Researcher: The target is TsaE, a tRNA threonylcarbamoyladenosine biosynthesis protein from Muribaculaceae: MNISISNIEDLPRAAAEFVAAMGDNRHFAFHAPMGAGKTTFISALCAALGSEDEASSPTFSIVNEYAVAPDAVAPGGSDKIYHFDFYRVETVEELLDMGLDDYWDSGSVCLMEWPENALGFLPDDTVDVRIEVLPDDSRMLTV

The starting design is a 79-residue minibinder: PPRGRLTPEEKRRLKRRIVRNIELILRELYRPGPDIERLLELVDIVLELAAEIEDPEQARRARRYAARWRRMIERIAAQ

Predicted starting complex, target first:
């Protein structure tokens, strides 16, 4: 599945399309070069999921927690979104100490930047999402 | 010290052994044509070391990762 993003004003539409296609999936690993717009799309996605928090990369904290507005929580869904940035993760010990399975088992949507630094620690059902910057400076999101 | 308690140095040593074996698992797991028998042996070592962990949550985490890697290993072996 491909979702095009023509410009920054197209993000809400692209995020809504992503949410409509999520199904039962909750764990998403974003693969993109630096500057491709991972965090910008994640921010739009959090808004589409009903969060009022402004998302920013948790590069130093590794994980941020965003609240989903009470009236936006889906039946059987969680009132939290977890946003990970593994960019600065260097060791197995760091990953082991984080207790990542508690997040994977929470039922919350988990959005992950730089998943290549956490290989082996991501849930079995992780969906890989690629963001490609096209020659016209638009983005293509491939799921 | 109470029976069954690890000293801080023993806890650090246990942790280092667990981490080292996990590193070996991940290195082998993501190689082309990984050695299934070696991977299963390494997972078993992590489980044995996890049994020595005093903190119940840390022990649970180690066991859950070992179970996940065993599932991945079994999937690879079935290909």
């Amino acid at each position: 599945m491909n979702i095009s993003i023509s410009n920054i004003e197209d993000l809400p539409r692209a995020a809504a399309e992503f949410v409509a296609a999520m199904g039962d999936n909750r764990h998403f690993a974003f693969h993109a070069p630096m500057g491709a717009g991972k965090t910008t799309f994640i921010s739009a996605l959090c808004a589409a999921l009903g969060s009022e928090d402004e998302a920013s990369s948790p590069t130093f904290s590794i994980v941020n927690e965003y609240a989903v507005a009470p009236d936006a929580v889906a039946p059987g869904g969680s009132d939290k979104i977890y946003h990970f940035d593994f960019y600065r993760v260097e060791t197995v010990e760091e990953l082991l100490d984080m207790g990542l399975d508690d997040y994977w088992d929470s039922g919350s949507v988990c959005l992950m930047e730089w998943p290549e630094n956490a290989l082996g620690f991501l849930p079995d059902d992780t969906v890989d999402v690629r963001i490609e910057v096209l020659p016209d400076d638009s983005r293509m999101l491939t799921v | 010290p109470p029976r069954g308690r690890l000293t801080p140095e023993e806890k650090r040593r246990l942790k280092r052994r667990i981490v080292r074996n996990i590193e070996l698992i991940l290195r082998e797991l993501y190689r082309p044509g990984p050695d299934i028998e070696r991977l299963l042996e390494l997972v078993d070592i992590v489980l044995e070391l996890a049994a020595e962990i005093e903190d119940p949550e840390q022990a649970r985490r180690a066991r859950r990762y070992a179970a996940r890697w065993r599932r991945m290993i079994e999937r690879i072996a079935a290909q």

Where do they meet?

Modeller: All structures and binding effects here are inferred by computation, not observed. The target offers a nonpolar patch, V92, L96, L119, G120 and F121, bordered by acidic E93, D97, D101, D102, D105 and D124. The binder covers the patch with V19, I22, L26 and Y30 from helix 1 and Y65 and W69 from helix 3, while its K15, R60, R64, R68 and R71 pair with the acids. Every residue I mention numbered above 79 is the target's.

Researcher: What does Y30F/R60M do?

Modeller: Predicted stability is about the same, so the start remains the working design. F30 still lies against the target's L119 and G120, but lacks the hydroxyl that bonds to the G120 backbone. M60 gives up a salt bridge to D102. Both polar contacts appear dispensable here.

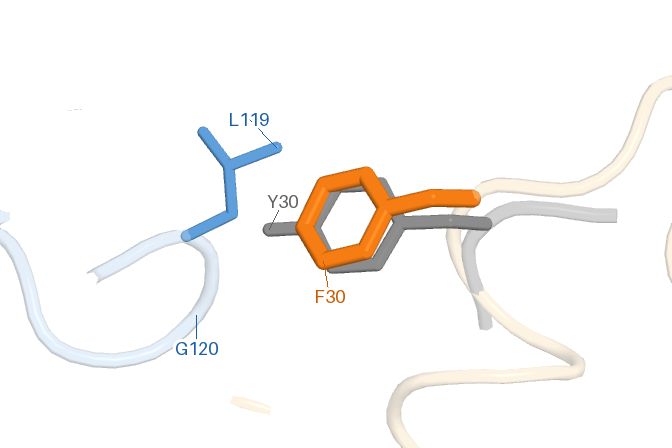
Y30F beside target L119 and G120, with the old side chain gray, the new one orange and target residues blue. Here and below, any dashes link polar atoms that lie close in one sampled model; the discussion ignores those that don't recur across predictions.

Researcher: And I22M/Q58L?

Modeller: This candidate is predicted to stabilize the complex and becomes the working design. M22 keeps the target's V92 and L96 and also reaches F121. On helix 3, L58 rests on L96, where glutamine has no lasting contact, and the binder's R61 now engages L96 too. Better burial of the nonpolar patch is a plausible reason, though neither change is isolated.

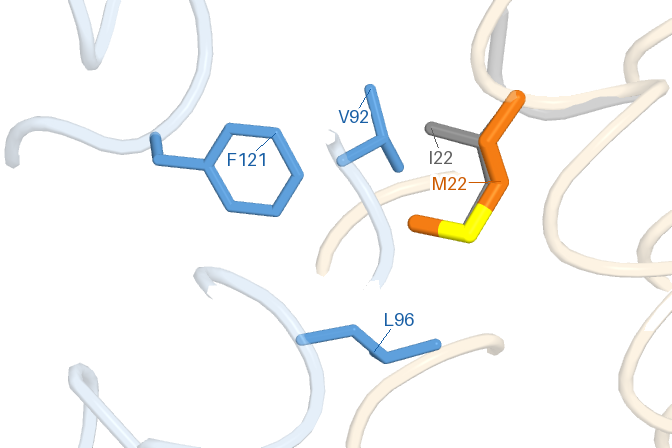
I22M with target V92, L96 and F121.

Researcher: How about K15Y/Y65L/W69H?

Modeller: It is predicted to destabilize the complex greatly. Y15 hydrogen-bonds to the target's D97 but cannot replace lysine's salt bridges to E93 and D97. The smaller L65 loses L96, H69 loses F121, and the binder's M22 lets go of both. Charge pairing and nonpolar coverage suffer together.

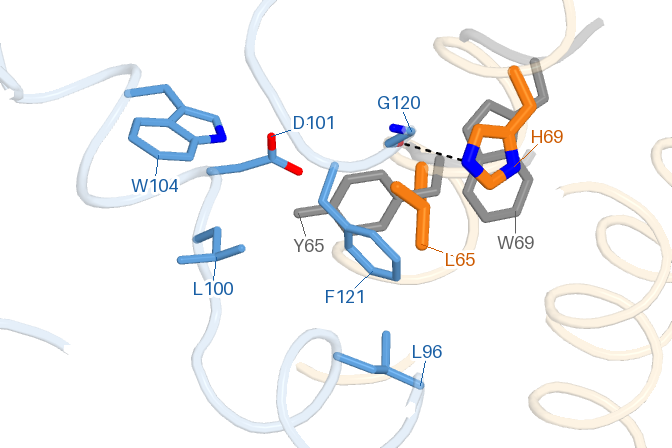
Y65L/W69H with target L96, G120 and F121.

Researcher: What happens with L26D/L58H/R68Y?

Modeller: Strong destabilization is predicted, with no reliable bound arrangement to inspect. The replaced leucines cover the target's F121 and L96, and R68 binds D124 and the L122 backbone. Putting aspartate against a nonpolar ring could be costly, as could removing the arginine's charge.

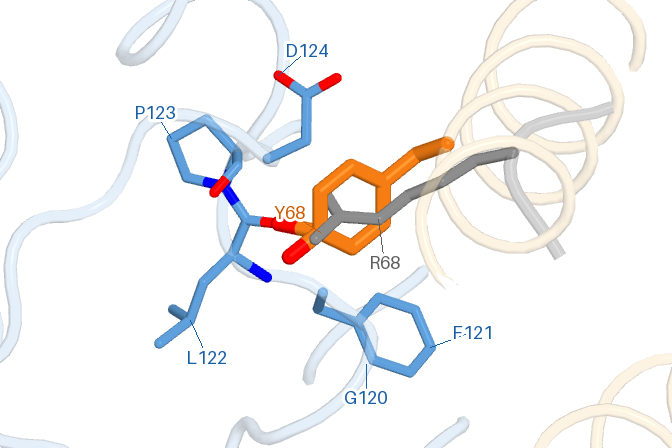
R68Y with target F121, L122 and D124.

Researcher: And K15N/Y30E/R71A?

Modeller: This is also predicted to destabilize the complex severely, and the binder's placement is uncertain. It removes the partners of the target's E93, D97 and D124, plus the ring over L119 and G120. A more negative binder probably suits this acidic site poorly.

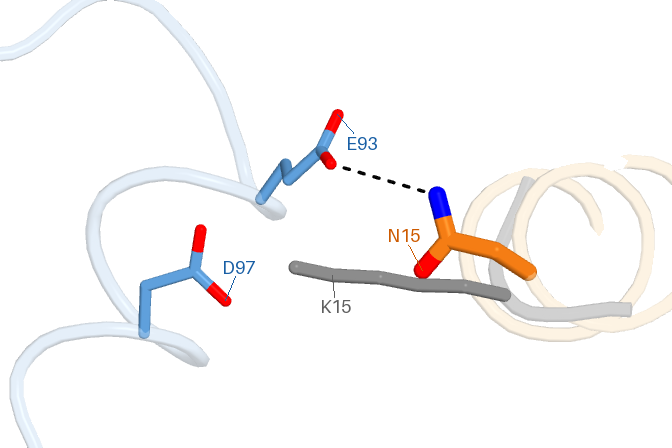
K15N with target E93 and D97.

Researcher: What about Y30E/R64K/W69M?

Modeller: The prediction is a greatly destabilized complex. K64 preserves the salt bridges to the target's D101 and D105, but E30 leaves L119 and G120, and M69 keeps only F121. The binder's M22 and L26 also lose nonpolar contacts, which new hydrogen bonds from Y65 apparently cannot offset.

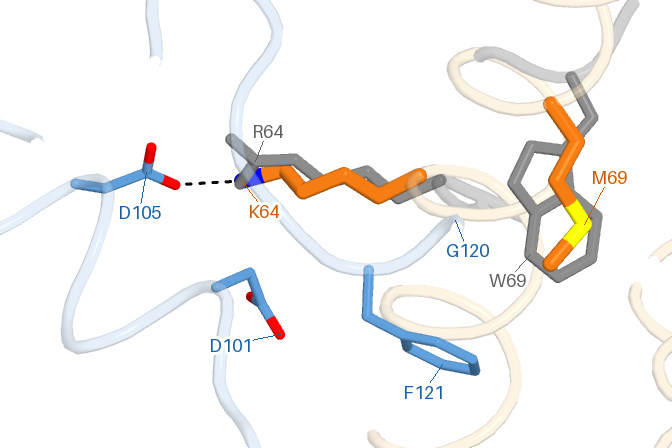
R64K/W69M with target D101, D105, G120 and F121.

Researcher: How does L29I/Y65F fare?

Modeller: It is predicted to leave stability essentially unchanged, and is not kept. Position 29 on helix 1 has no persistent target contact with either side chain. F65 loses the target's L96 but stays on F121, suggesting that the tyrosine hydroxyl is unnecessary.

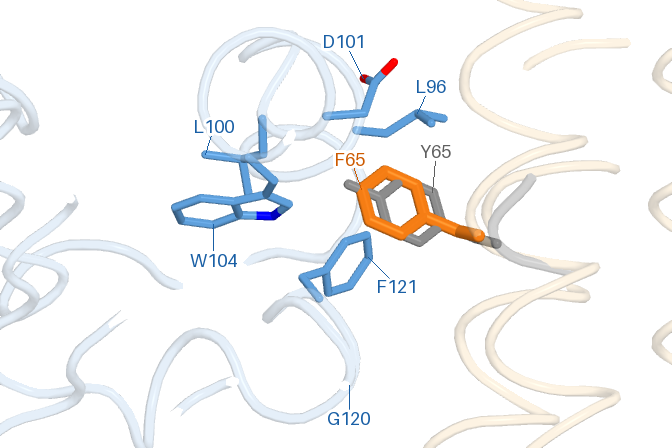
Y65F with target L96, D101 and F121.

Researcher: And Y30Q/R64K/W69Y?

Modeller: That candidate is predicted to destabilize the complex. K64 again holds its salt bridges. Q30 retains the target's L119 but not G120, while Y69 keeps the G120 backbone bond but loses F121, as does the binder's L26. Thinner coverage of this target loop may explain the result.

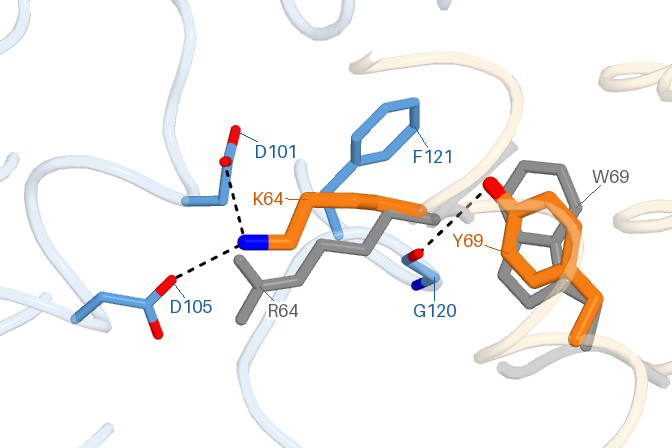
R64K/W69Y with target D101, D105, G120 and F121.

Researcher: What does R5Q/Y65F give?

Modeller: No appreciable shift in predicted stability, so the working design stands. Position 5 lies in a binder loop and engages the target in neither form. F65 again keeps F121 without L96, and the binder's R68 gains a hydrogen bond to the G120 backbone, with no evident net benefit.

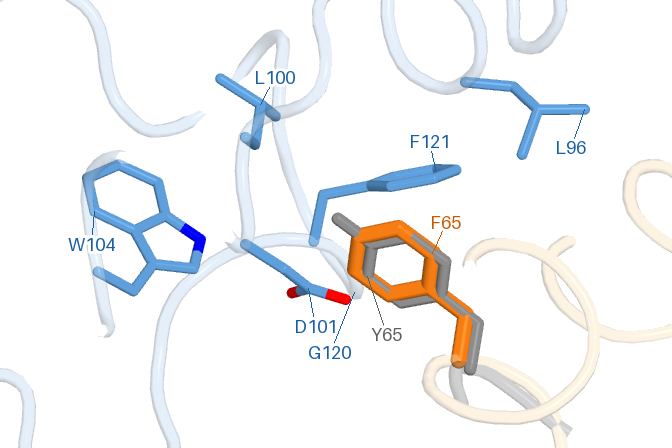
Y65F with target L96, G120 and F121.

Researcher: And A62F/R68I/R71L, all on helix 3?

Modeller: They are predicted to destabilize the complex sharply. F62 covers the target's L96, which alanine only grazes, but I68 and L71 cannot form salt bridges with D124, and the bond to the L122 backbone disappears. Helix 1 loses contacts too. This charged edge seems poorly served by nonpolar side chains.

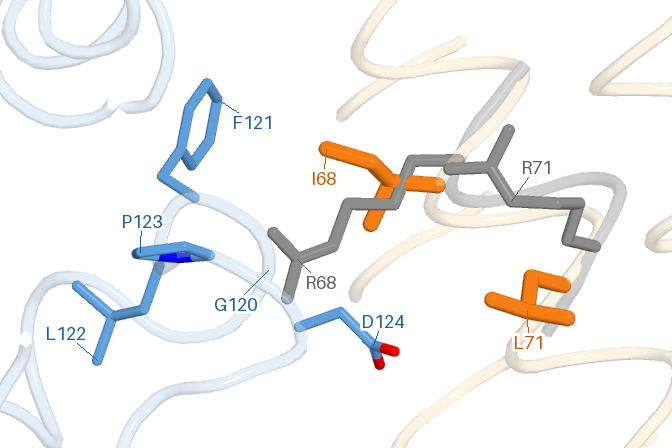
R68I/R71L with target L122, P123 and D124.

Researcher: What about K15H/V19W/R61L?

Modeller: A large destabilization is predicted, without a trustworthy bound structure. In the working design, K15 pairs with the target's E93 and D97, V19 fits against V92 and E93, and R61 donates hydrogen bonds to the L96 and D97 backbone. Histidine is mostly neutral, leucine's side chain cannot donate, and tryptophan may be too bulky, so any of them could contribute.

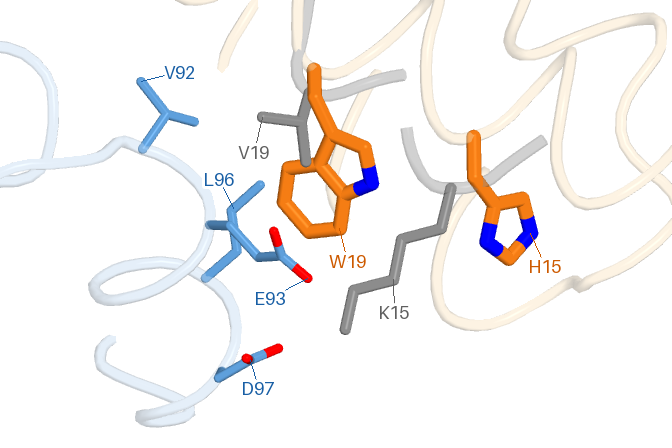
K15H/V19W with target V92, E93, L96 and D97.

Researcher: And M22I/R27A/Y65F?

Modeller: Predicted stability holds level, and nothing is carried forward. I22 now reaches the same target residues as methionine, including F121. Position 27 on helix 1 stays out of contact, and F65 lies against D101 and F121. Methionine thus seems optional, hinting that L58 matters in the earlier gain, though the accompanying changes prevent certainty.

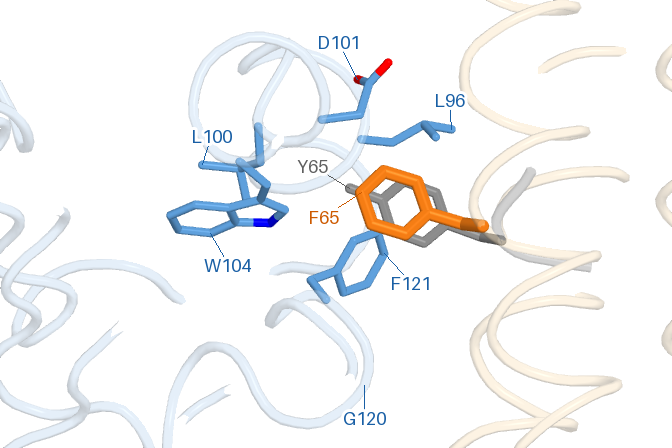
Y65F with target L96, D101 and F121.

Researcher: How does L26M/R61K/R71Q compare?

Modeller: It is predicted to destabilize the complex. M26 adds contact with the target's G120, but the binder's M22 loses F121. K61 holds L96 while dropping G99 and the D97 backbone bond, perhaps because lysine lacks arginine's broad hydrogen-bonding head. Neutral Q71 merely brushes D124, with no salt bridge.

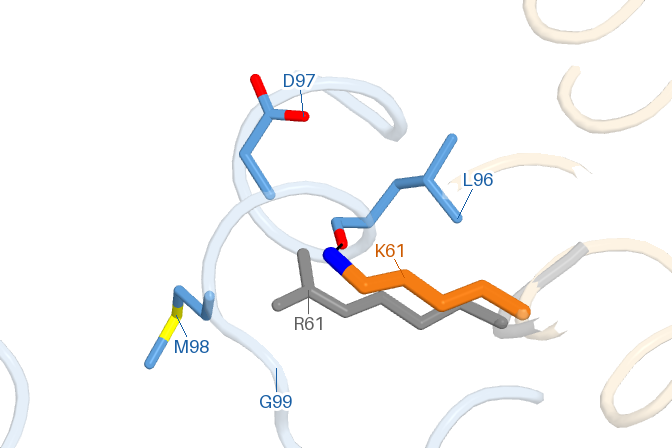
R61K with target L96, D97 and G99.

Researcher: What about R16E/Y65F/W69M?

Modeller: Together they are predicted to stabilize the complex, and all join the working design. F65 trades the target's L96 for G120 while keeping F121. M69 touches G120 but gives up tryptophan's backbone bond there and its F121 contact; the binder's R68 picks up both. E16, on helix 1, has no lasting contact, like the arginine it replaces, and L26 and Y30 lose some packing. The contacts do not clearly explain the gain, particularly as Y65F appears in neutral candidates and W69M in a destabilizing one.

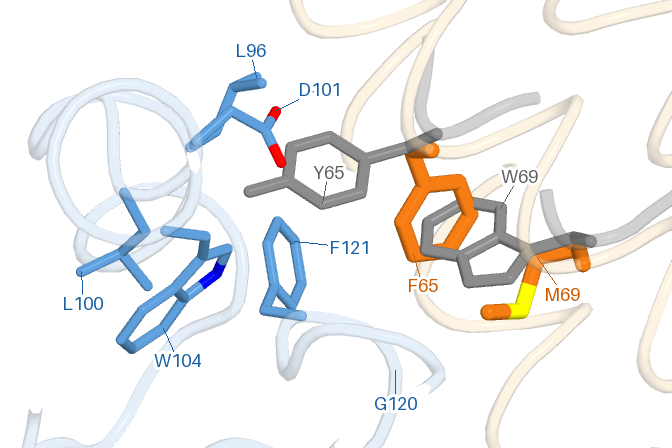
Y65F/W69M with target L96, G120 and F121.

Researcher: And R61N/F65H?

Modeller: The pair is predicted to destabilize the complex. The shorter N61 keeps only its bond to the target's L96 backbone, and the more polar H65 retains F121 but loses G120. The binder's R64 switches its salt bridge from D101 to D102, while R68 gains D124 and loses its G120 bond. Reduced reach and packing are likely causes.

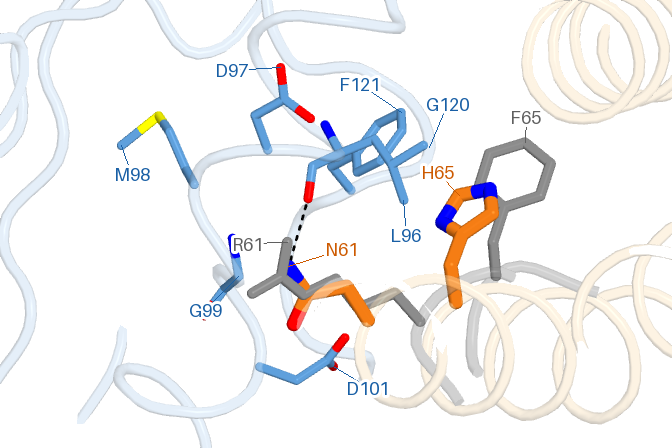
R61N/F65H with target L96, D97, G99, G120 and F121.

Researcher: What does R3P/E9A/E54D do?

Modeller: The complex is predicted to be about as stable as before, so these are left out. Binder positions 3 and 54 sit in loops and 9 in helix 1, and none engages the target before or after.

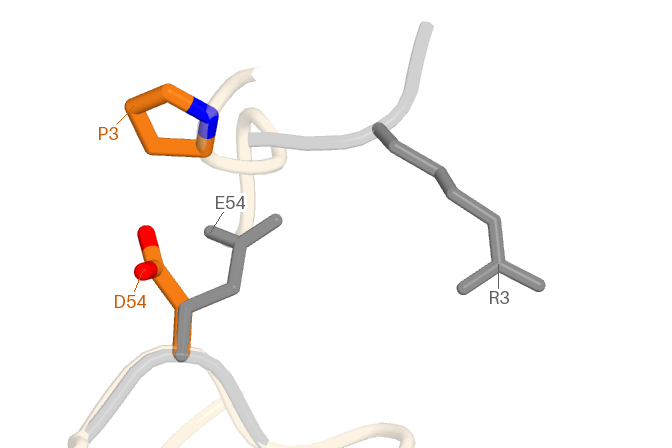
R3P/E54D, with the old binder overlaid on the new pose and no target residue near enough to draw.

Researcher: And L26F/M69H?

Modeller: It is predicted to destabilize the complex substantially. F26 presses on the target's L119 and G120, which leucine only skims, and H69 adds a G120 backbone bond, while the binder's R68 loses F121. Crowding is possible, but the contacts do not account for so large a drop.

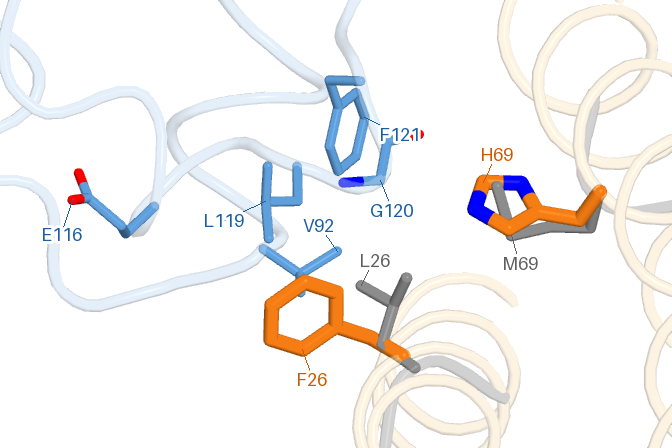
L26F/M69H with target L119, G120 and F121.

Researcher: What about K15F/E23P?

Modeller: Severe destabilization is predicted, and no dependable binding geometry emerges. Phenylalanine cannot supply lysine's charge to the target's E93 and D97. Proline replaces a glutamate resting on V92 and may distort helix 1. Their effects cannot be separated.

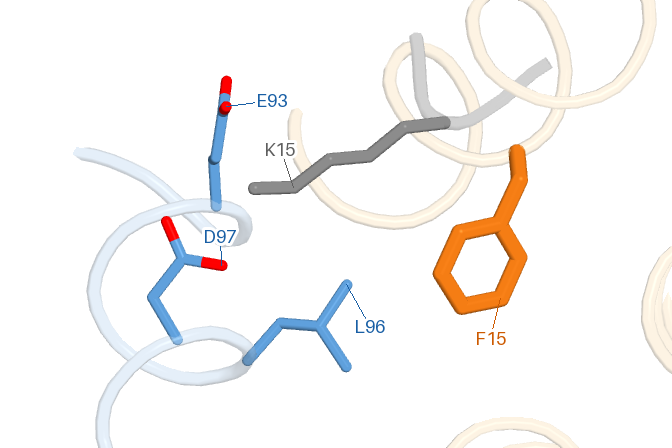
K15F overlaid on the earlier design's pose, with target E93, L96 and D97.

Researcher: Which design comes out best overall?

Modeller: The one carrying R16E/I22M/Q58L/Y65F/W69M. Relative to the start, it is predicted to stabilize the complex greatly, with a confidently modelled interface. Its sequence is: PPRGRLTPEEKRRLKERIVRNMELILRELYRPGPDIERLLELVDIVLELAAEIEDPELARRARRFAARMRRMIERIAAQ

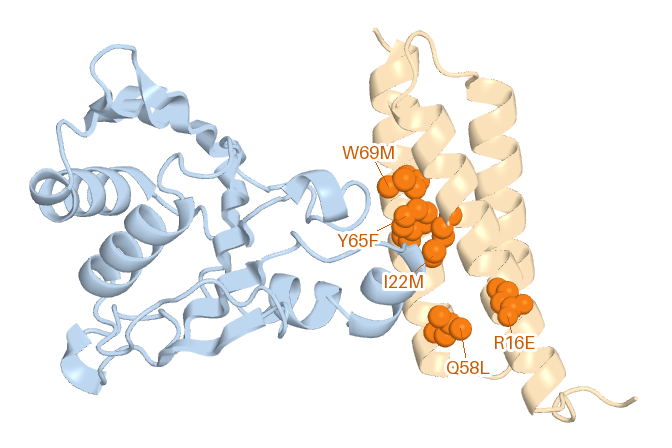
The final complex, with the target pale blue, the binder pale orange and side chains differing from the start as orange spheres.

Researcher: What does this target want from a binder?

Modeller: The predictions favor a nonpolar center over the target's V92, L96 and L119 to F121. On the binder, that means compact V19, methionine or isoleucine at 22, leucine at 58, and tyrosine or phenylalanine at 30 and 65. Methionine suits 69 in the company of E16 and F65.

Around that center they favor long, positive side chains: K15 for the target's E93 and D97, R61 for the L96 and D97 backbone, R64 for D101 and D105, R68 for D101 and the G120 and L122 backbone, and R71 for D124. The charge at binder position 60 appears optional.

They disfavor candidates that remove the charge at 15, 68 or 71, replace R61, put acids at 26 or 30, place histidine at 65 or 69, or bring large rings to 19 or 26 or proline to 23. Because these changes come in combinations, each individual warning remains an inference.